The target is a STAS domain-containing protein from Mycobacteriaceae.

Target sequence: MTITPLHGHSRPHARATHSDRLSVSTRSWGPRSARHICIAVRGEVDTVNAKDFAVAVCEAADGHAVVEVDLQALGFLAVDGIAALHAINAQLLRHDVAWSVTPSRAVSRLLTLCDPEGVIPRADAPAEPSAAEPA

Starting nanobody sequence: QVQLVESGGGLVQAGGSLRLSCAASGSYDRINLSGWYRQAPGKQRELVAAIGARGTLIYADSVKGRFTISRDNAKNTVYLQMNSLKPGDTAVYYCNLMVREGGYVRSYWGQGTQVTVSS

The predicted pose of the binder on its target:
């Protein structure tokens, strides 16, 4: 399965009529049966679009062995977004997918308050950009 | 912290076999993924074979049926048995261990071991 970026495809309504203040882009690499994906999410996750957020991440992750969810550009995450992350976690763990989340500062603070047991796997902060993959 | 020590690379003729080993030491709560990546000159590093936290085996299509990944939990060692080697398998092979440490996932890499397959 080829993962297609959702840019421009998930057309937001006008600000009054469109709940999609959420942009998802993806970058995949590796052979098809052993692919890696980085799912970058920008914008805001609120009560209205939290389920769409979870669905978009799970659909993008489908068919990948290793998934990084990059929330560094996510400006806002409502508490419903924490529930969405738990739903994503349950789905990915059910399929034995290795995954992690790179939070923004705002998301990190919310996870500390709402996920104190660390159920949602956070990526280690010192990782360099993808150009540093060969060590 | 985790340290990885790779061994078993070398030069082999096409059709031959090699066995790579990756011994892990240090502390972590659990392994999320352990496996082998490879990088040939001018190409991106790619996953070759991996074992998930629940034991799911993952193989790149190009190595299925020829390579076997296994894990010895008592020795904290991951192995890659490489049979029927082809010149296209020539690469630096890197061990990777993705572990859970508290609420964090950390990825550790070995320094790499060269595998060269001559025709």
């Amino acid at each position: 399965m080829t993962i297609t970026p959702l840019h421009g495809h998930s057309r937001p309504h006008a600000r009054a009529t469109h709940s999609d203040r959420l942009s998802v882009s993806t970058r995949s690499w590796g052979p098809r049966s052993a692919r890696h994906i980085c799912i970058a999410v920008r914008g805001e996750v609120d009560t209205v679009n939290a389920k769409d957020f979870a669905v978009a991440v799970c659909e993008a992750a489908d068919g990948h062995a290793v998934v990084e969810v990059d929330l560094q550009a996510l400006g806002f995450l409502a508490v419903d977004g924490i529930a969405a992350l738990h739903a994503i976690n349950a789905q990915l763990l059910r399929h034995d997918v290795a995954w992690s989340v790179t939070p923004s500062r705002a998301v990190s603070r919310l996870l500390t308050l709402c996920d104190p047991e660390g159920v949602i796997p956070r990526a280690d902060a010192p990782a360099e950009p993808s150009a540093a993959e060969p060590a | 912290q985790v340290q990885l020590v790779e061994s078993g690379g070398g030069l082999v003729q096409a059709g031959g076999s090699l066995r790579l080993s990756c011994a892990a030491s240090g502390s972590y709560d659990r392994i999320n993924l352990s496996g082998w990546y490879r990088q040939a000159p001018g190409k991106q590093r790619e996953l070759v074979a991996a074992i998930g936290a629940r034991g799911t085996l993952i193989y790149a299509d190009s190595v299925k049926g020829r390579f076997t990944i296994s894990r010895d939990n008592a020795k904290n060692t991951v192995y890659l048995q490489m049979n029927s080697l082809k010149p296209g398998d020539t690469a630096v092979y890197y061990c990777n261990l993705m572990v859970r440490e508290g609420g964090y996932v950390r990825s550790y890499w070995g320094q790499g071991t060269q595998v060269t397959v001559s025709s």

Every structure and binding outcome here is predicted by computation, and none has been measured.

## Design 1

What does changing the binder's CDR3 glycine 103 to proline do?

The modelled interface improves, and Pro103 enters the parent sequence, the best design so far. Either residue hydrogen-bonds to target Arg122, backbone to backbone, so proline may help by stiffening the loop in a suitable shape.

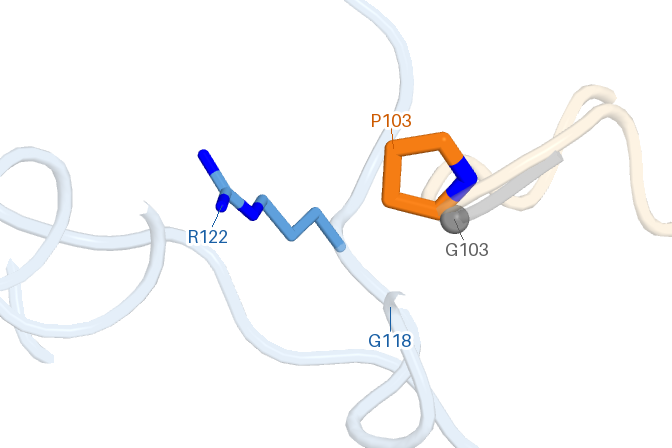
Glycine 103 (gray) to proline (orange), with target Gly118 and Arg122 in blue. Each close-up shows one of several predicted models, with close polar atoms joined by dashes; the text counts only contacts that most of the models share.

## Design 2

In CDR2, how do glycine 52 to serine and tyrosine 59 to lysine fare together?

They are predicted to be strongly deleterious, and the parent sequence stands. Gly52 grazed target Asp96, and the Tyr59 backbone bonded to target Ser33. The variant cannot be placed reliably, and either substitution could be responsible.

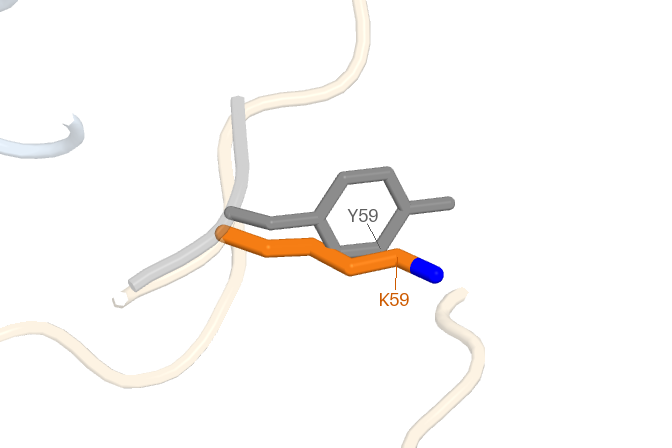
Tyrosine 59 to lysine, with no target residue near enough to draw.

## Design 3

What follows from changing CDR3 glycine 102 to tyrosine?

This is expected to hurt, so glycine stays. Tyrosine rests against target Gly118, which glycine only brushed. That added contact does not explain the setback; perhaps the loop needs glycine's flexibility here.

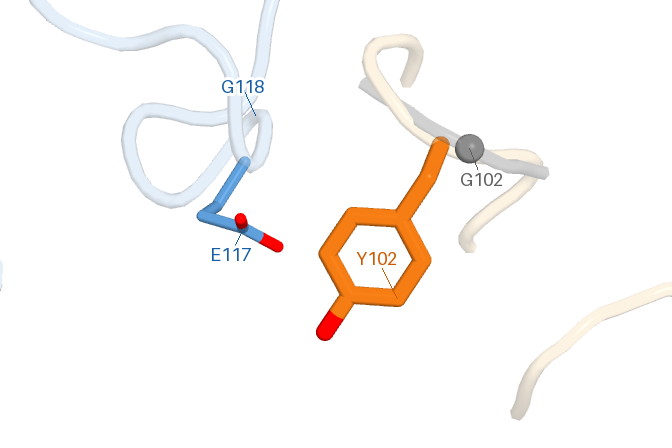
Glycine 102 to tyrosine, beside target Glu117 and Gly118.

## Design 4

What if CDR2 takes threonine 56 to proline and isoleucine 58 to tyrosine?

The modelled interface deteriorates sharply, and both are dropped. Thr56 hydrogen-bonded to target Asp96 through backbone and side chain, while Ile58 lay against target Ala34 and Ala65. No dependable pose remains. Proline cannot donate those bonds and tyrosine may crowd the alanines, but their effects are not separated.

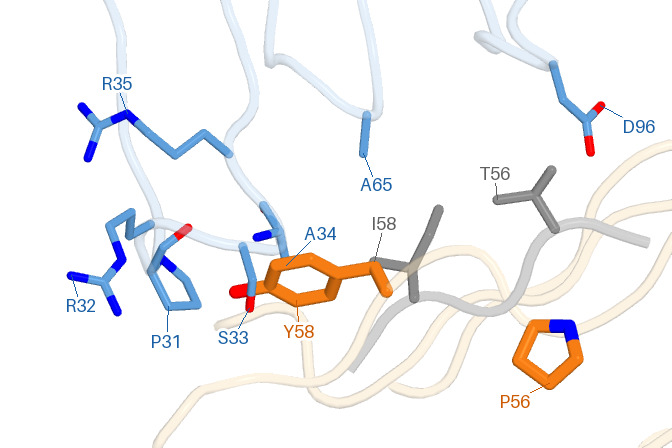
Threonine 56 to proline and isoleucine 58 to tyrosine, overlaid on the parent's pose near target Ala34, Ala65 and Asp96.

## Design 5

How does glycine 52 to leucine affect CDR2?

It is predicted to be highly beneficial and is carried forward. Leucine packs against target Asp96, which glycine hardly reached. Filling that space with a nonpolar side chain apparently outweighs losing the backbone hydrogen bond from binder Gly55 to the same aspartate.

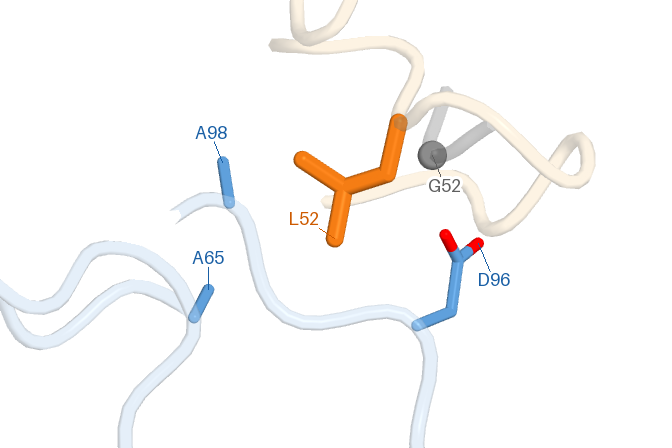
Glycine 52 to leucine, with target Ala65, Asp96 and Ala98.

## Design 6

What comes of combining CDR2 arginine 54 to leucine with CDR3 methionine 98 to phenylalanine, valine 105 to alanine and arginine 106 to isoleucine?

The modelled interface improves, and all four join the parent sequence. Binder Phe98 packs against target Ala98 and Trp99, where methionine only skimmed target Val66 and Ala98. Binder Asp61 also gains a backbone bond to target Ser33.

Leu54 keeps its contacts with target Asp96 but loses arginine's bond to the target Leu93 backbone. Ala105 retains backbone pairing with target Arg122 while giving up packing against Ser100 and Pro121, and Ile106 forfeits the salt bridge to target Asp124. Aromatic packing may offset these losses, though no substitution can be credited alone.

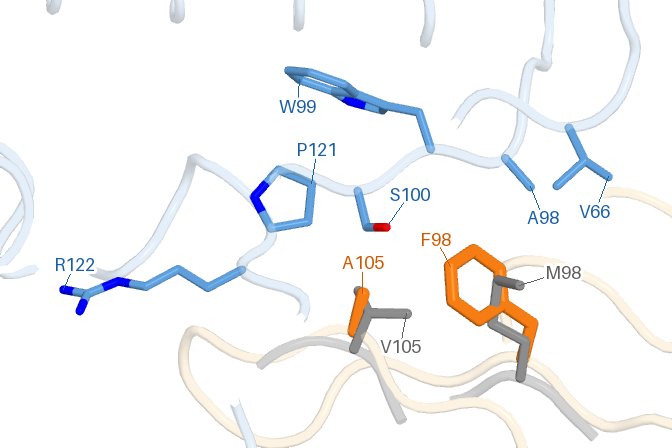
Methionine 98 to phenylalanine and valine 105 to alanine, with target Ala98, Trp99, Ser100, Pro121 and Arg122.

## Design 7

What happens with CDR2 leucine 52 to asparagine plus CDR3 serine 107 to arginine?

The pair is expected to hurt badly and is discarded. Leu52 packed against target Asp96, whereas Ser107 had no lasting contact. The variant has no trustworthy pose; losing leucine is a plausible cause, but this design alone cannot establish it.

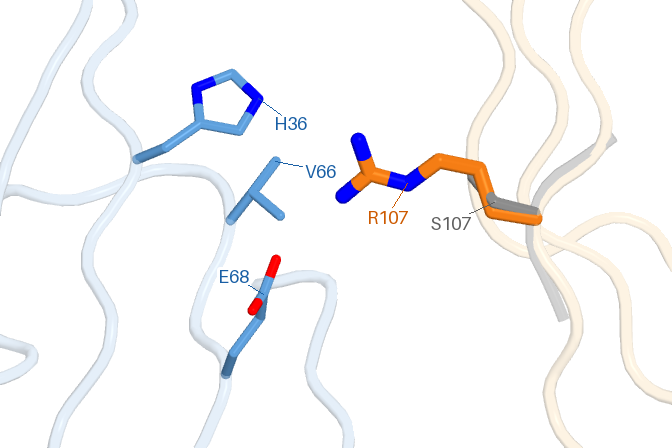
Serine 107 to arginine, overlaid on the parent's pose near target His36, Val66 and Glu68.

## Design 8

What is the effect of CDR2 alanine 53 to serine?

The substitution is predicted to be neutral, and alanine remains. Both residues bond to target Asp96 through their backbone, which probably leaves the added hydroxyl little to contribute.

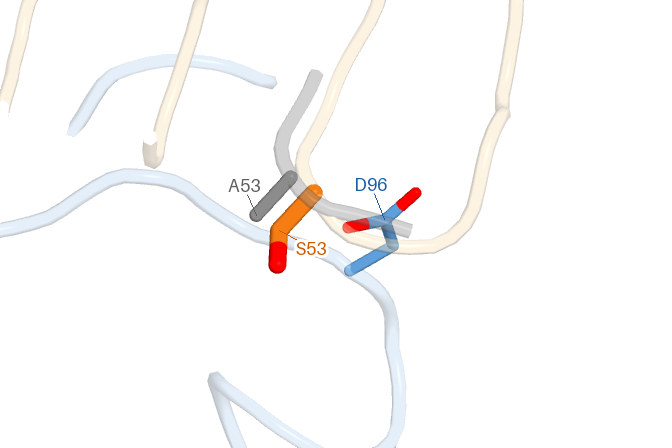
Alanine 53 to serine, beside target Asp96.

## Design 9

How does CDR3 arginine 100 to tyrosine turn out?

The modelled interface deteriorates, so arginine is retained. Tyrosine preserves packing against target Pro121 and the bond to the Gly118 backbone, but loses the bond to Val119. Arginine's branched hydrogen-bond donor likely suits this target loop better, even though the variant adds packing between binder Pro103 and target Gly118.

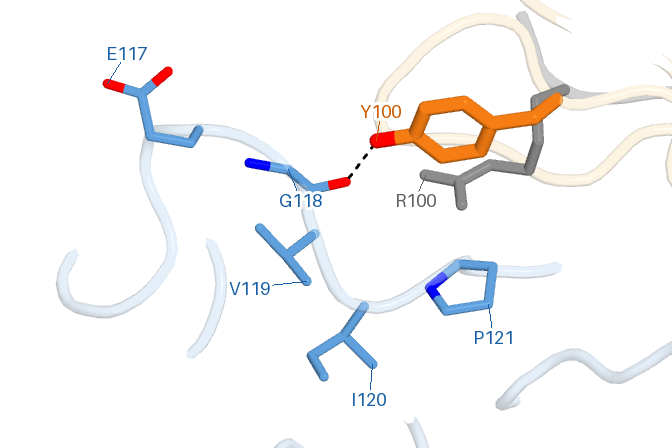
Arginine 100 to tyrosine, with target Gly118, Val119 and Pro121.

## Design 10

What does serine 107 to arginine do by itself?

The modelled interface is essentially unchanged, and the parent sequence keeps serine. Arginine just reaches target Val66 and Glu68, where serine had no stable partner. By inference, leucine 52 to asparagine was the main liability in Design 7.

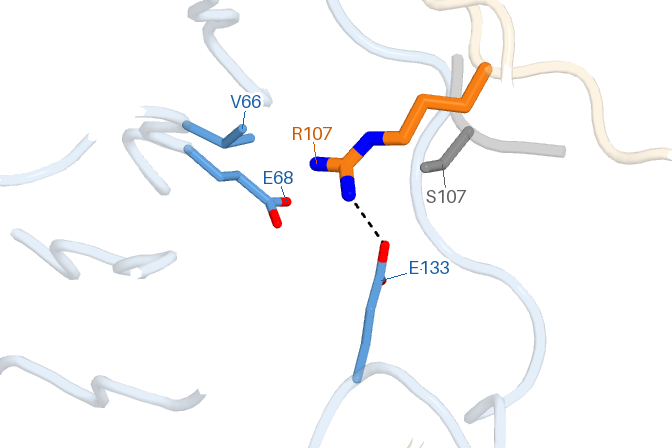
Serine 107 to arginine, with target Val66, Glu68 and Glu133.

## Design 11

And serine 107 to tyrosine?

This one is predicted to be deleterious and is not kept. Tyrosine gains packing against target Ala127, as does binder Ala105 against target Pro121, but framework Ala60 loses its packing with target Pro31. Accommodating the ring may shift the binder at the framework's expense.

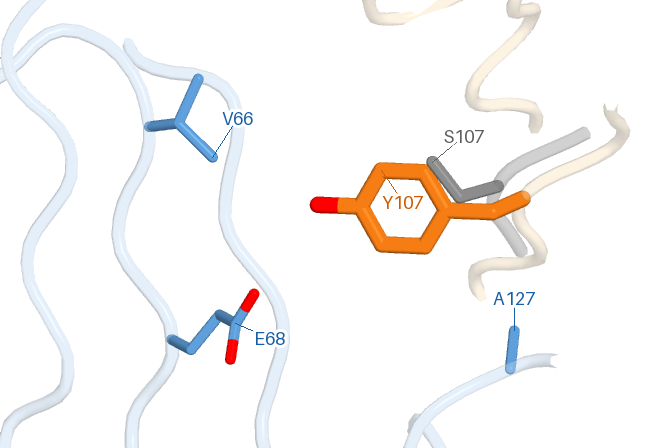
Serine 107 to tyrosine, with target Val66, Glu68 and Ala127.

## Design 12

What results from CDR3 tyrosine 104 to glutamate?

It is expected to hurt, and tyrosine stays. The ring lay against target Arg122, which glutamate scarcely contacts despite its opposite charge. A broad aromatic face seems more useful here than charge, and new packing of binder Ala105 against target Pro121 does not compensate.

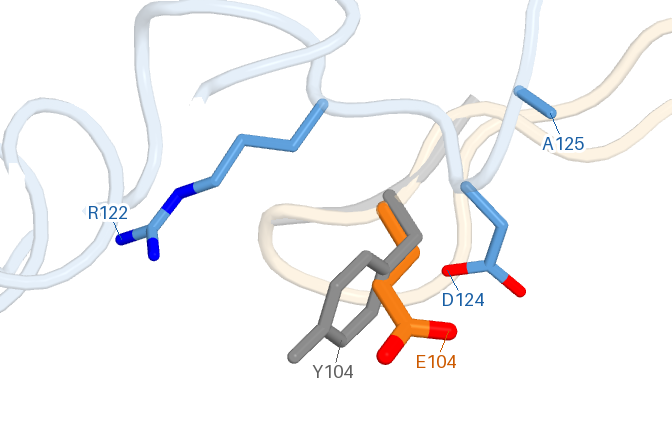
Tyrosine 104 to glutamate, with target Arg122, Asp124 and Ala125.

## Design 13

Within CDR3, how do arginine 100 to methionine and proline 103 to leucine combine?

The modelled interface deteriorates greatly, and neither is adopted. Methionine still meets target Pro121 but cannot donate arginine's bonds to the Gly118 and Val119 backbone. Leu103 keeps its backbone pairing with target Arg122 and adds packing against Glu117. Lost hydrogen bonds and a looser loop could both contribute.

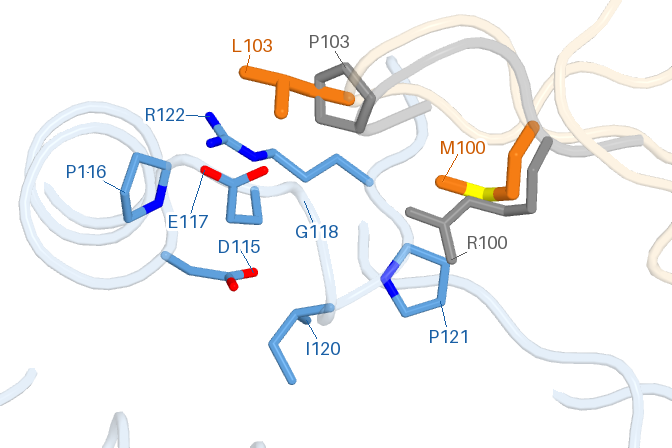
Arginine 100 to methionine and proline 103 to leucine, with target Glu117, Gly118, Pro121 and Arg122.

## Design 14

What about serine 107 to glutamate?

It is predicted to be severely deleterious, leaving the parent sequence as it was. Neither residue holds a target contact, yet framework Tyr37 and Leu47 lose their packing against target His36, and Ala60 against target Pro31. Repulsion from nearby target Glu68 might displace the binder, which would fit arginine being tolerated here.

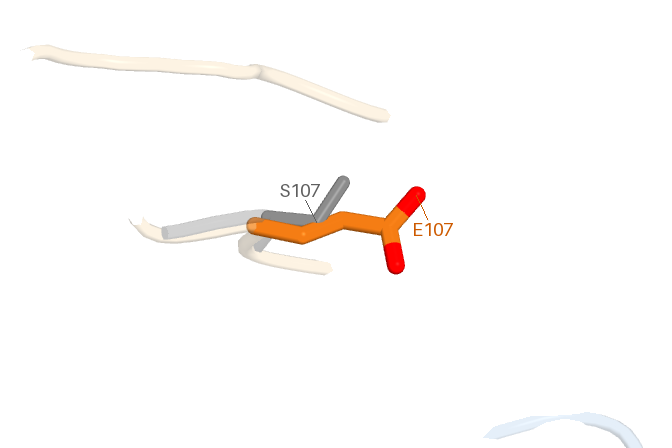
Serine 107 to glutamate, with no target residue within drawing range.

## Design 15

How does the binder respond to CDR2 threonine 56 to isoleucine and tyrosine 59 to aspartate, alongside CDR3 tyrosine 104 to phenylalanine and serine 107 to tyrosine?

The set is expected to hurt greatly and is left behind. In the parent, Thr56 bonded to target Asp96, Tyr59 bonded to target Ser33, Tyr104 leaned on target Arg122, and Ser107 had no regular partner. The variant yields no reliable placement. Isoleucine lacks threonine's hydroxyl and Tyr107 was unfavorable alone, but the blame cannot be apportioned.

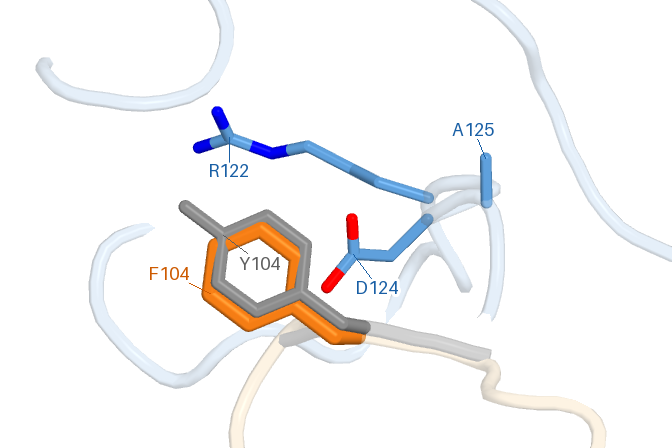
Tyrosine 104 to phenylalanine, with target Arg122, Asp124 and Ala125.

## Design 16

What do CDR1 asparagine 32 to leucine and CDR3 serine 107 to histidine do together?

They are expected to help, and both are kept. Leu32, like asparagine, only brushes target Ala98 and Trp99, while His107, like serine, makes no persistent contact. The contacts do not explain the gain or show which substitution supplies it.

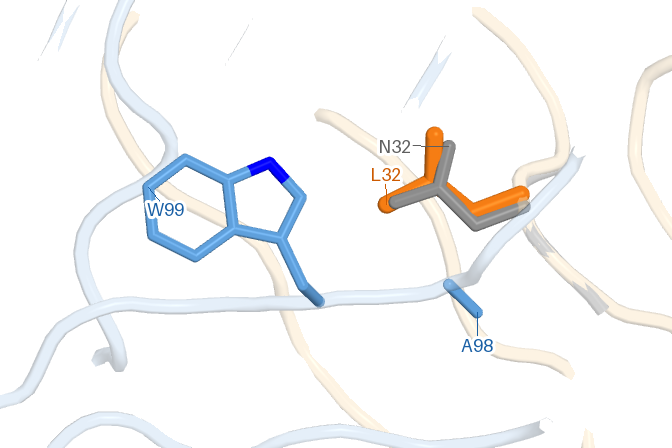
Asparagine 32 to leucine, beside target Ala98 and Trp99.

## What the predictions favor

Design 16 is the best overall, with a confidently modelled interface that is much improved over the start.

Its sequence: QVQLVESGGGLVQAGGSLRLSCAASGSYDRILLSGWYRQAPGKQRELVAAILALGTLIYADSVKGRFTISRDNAKNTVYLQMNSLKPGDTAVYYCNLFVREGPYAIHYWGQGTQVTVSS

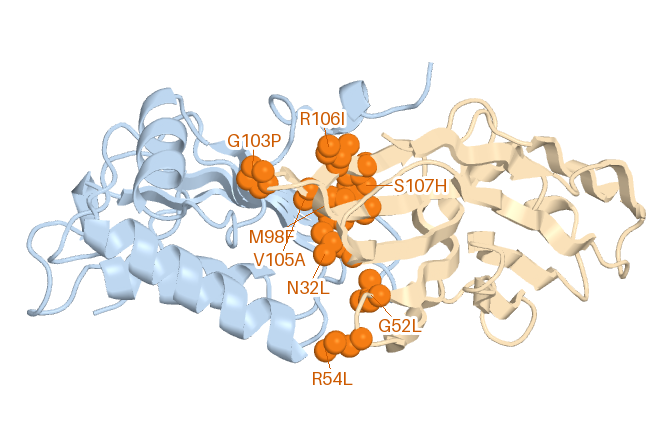
The final complex, with the target pale blue, the binder pale orange and side chains that differ from the start as orange spheres.

The predictions favor a CDR2 that surrounds target Asp96 with backbone hydrogen bonds from positions 53 to 56, a threonine hydroxyl at 56 and, most clearly, nonpolar leucine at 52. In CDR3, they favor arginine at 100 to bond with the target backbone, glycine at 102, proline at 103 and an aromatic tyrosine at 104 against target Arg122. Binder Phe98 covers target Ala98 and Trp99, although its benefit is seen only in combination.

Binder Tyr37, Leu47 and residues 58 to 61 hold the target stretch from Pro31 to His36, and designs that lose packing there fare worse. The predictions argue against glutamate or tyrosine at binder position 107, tyrosine at 100 or 102, and glutamate at 104. Less directly, they also discourage polar residues at 52 and replacing Thr56.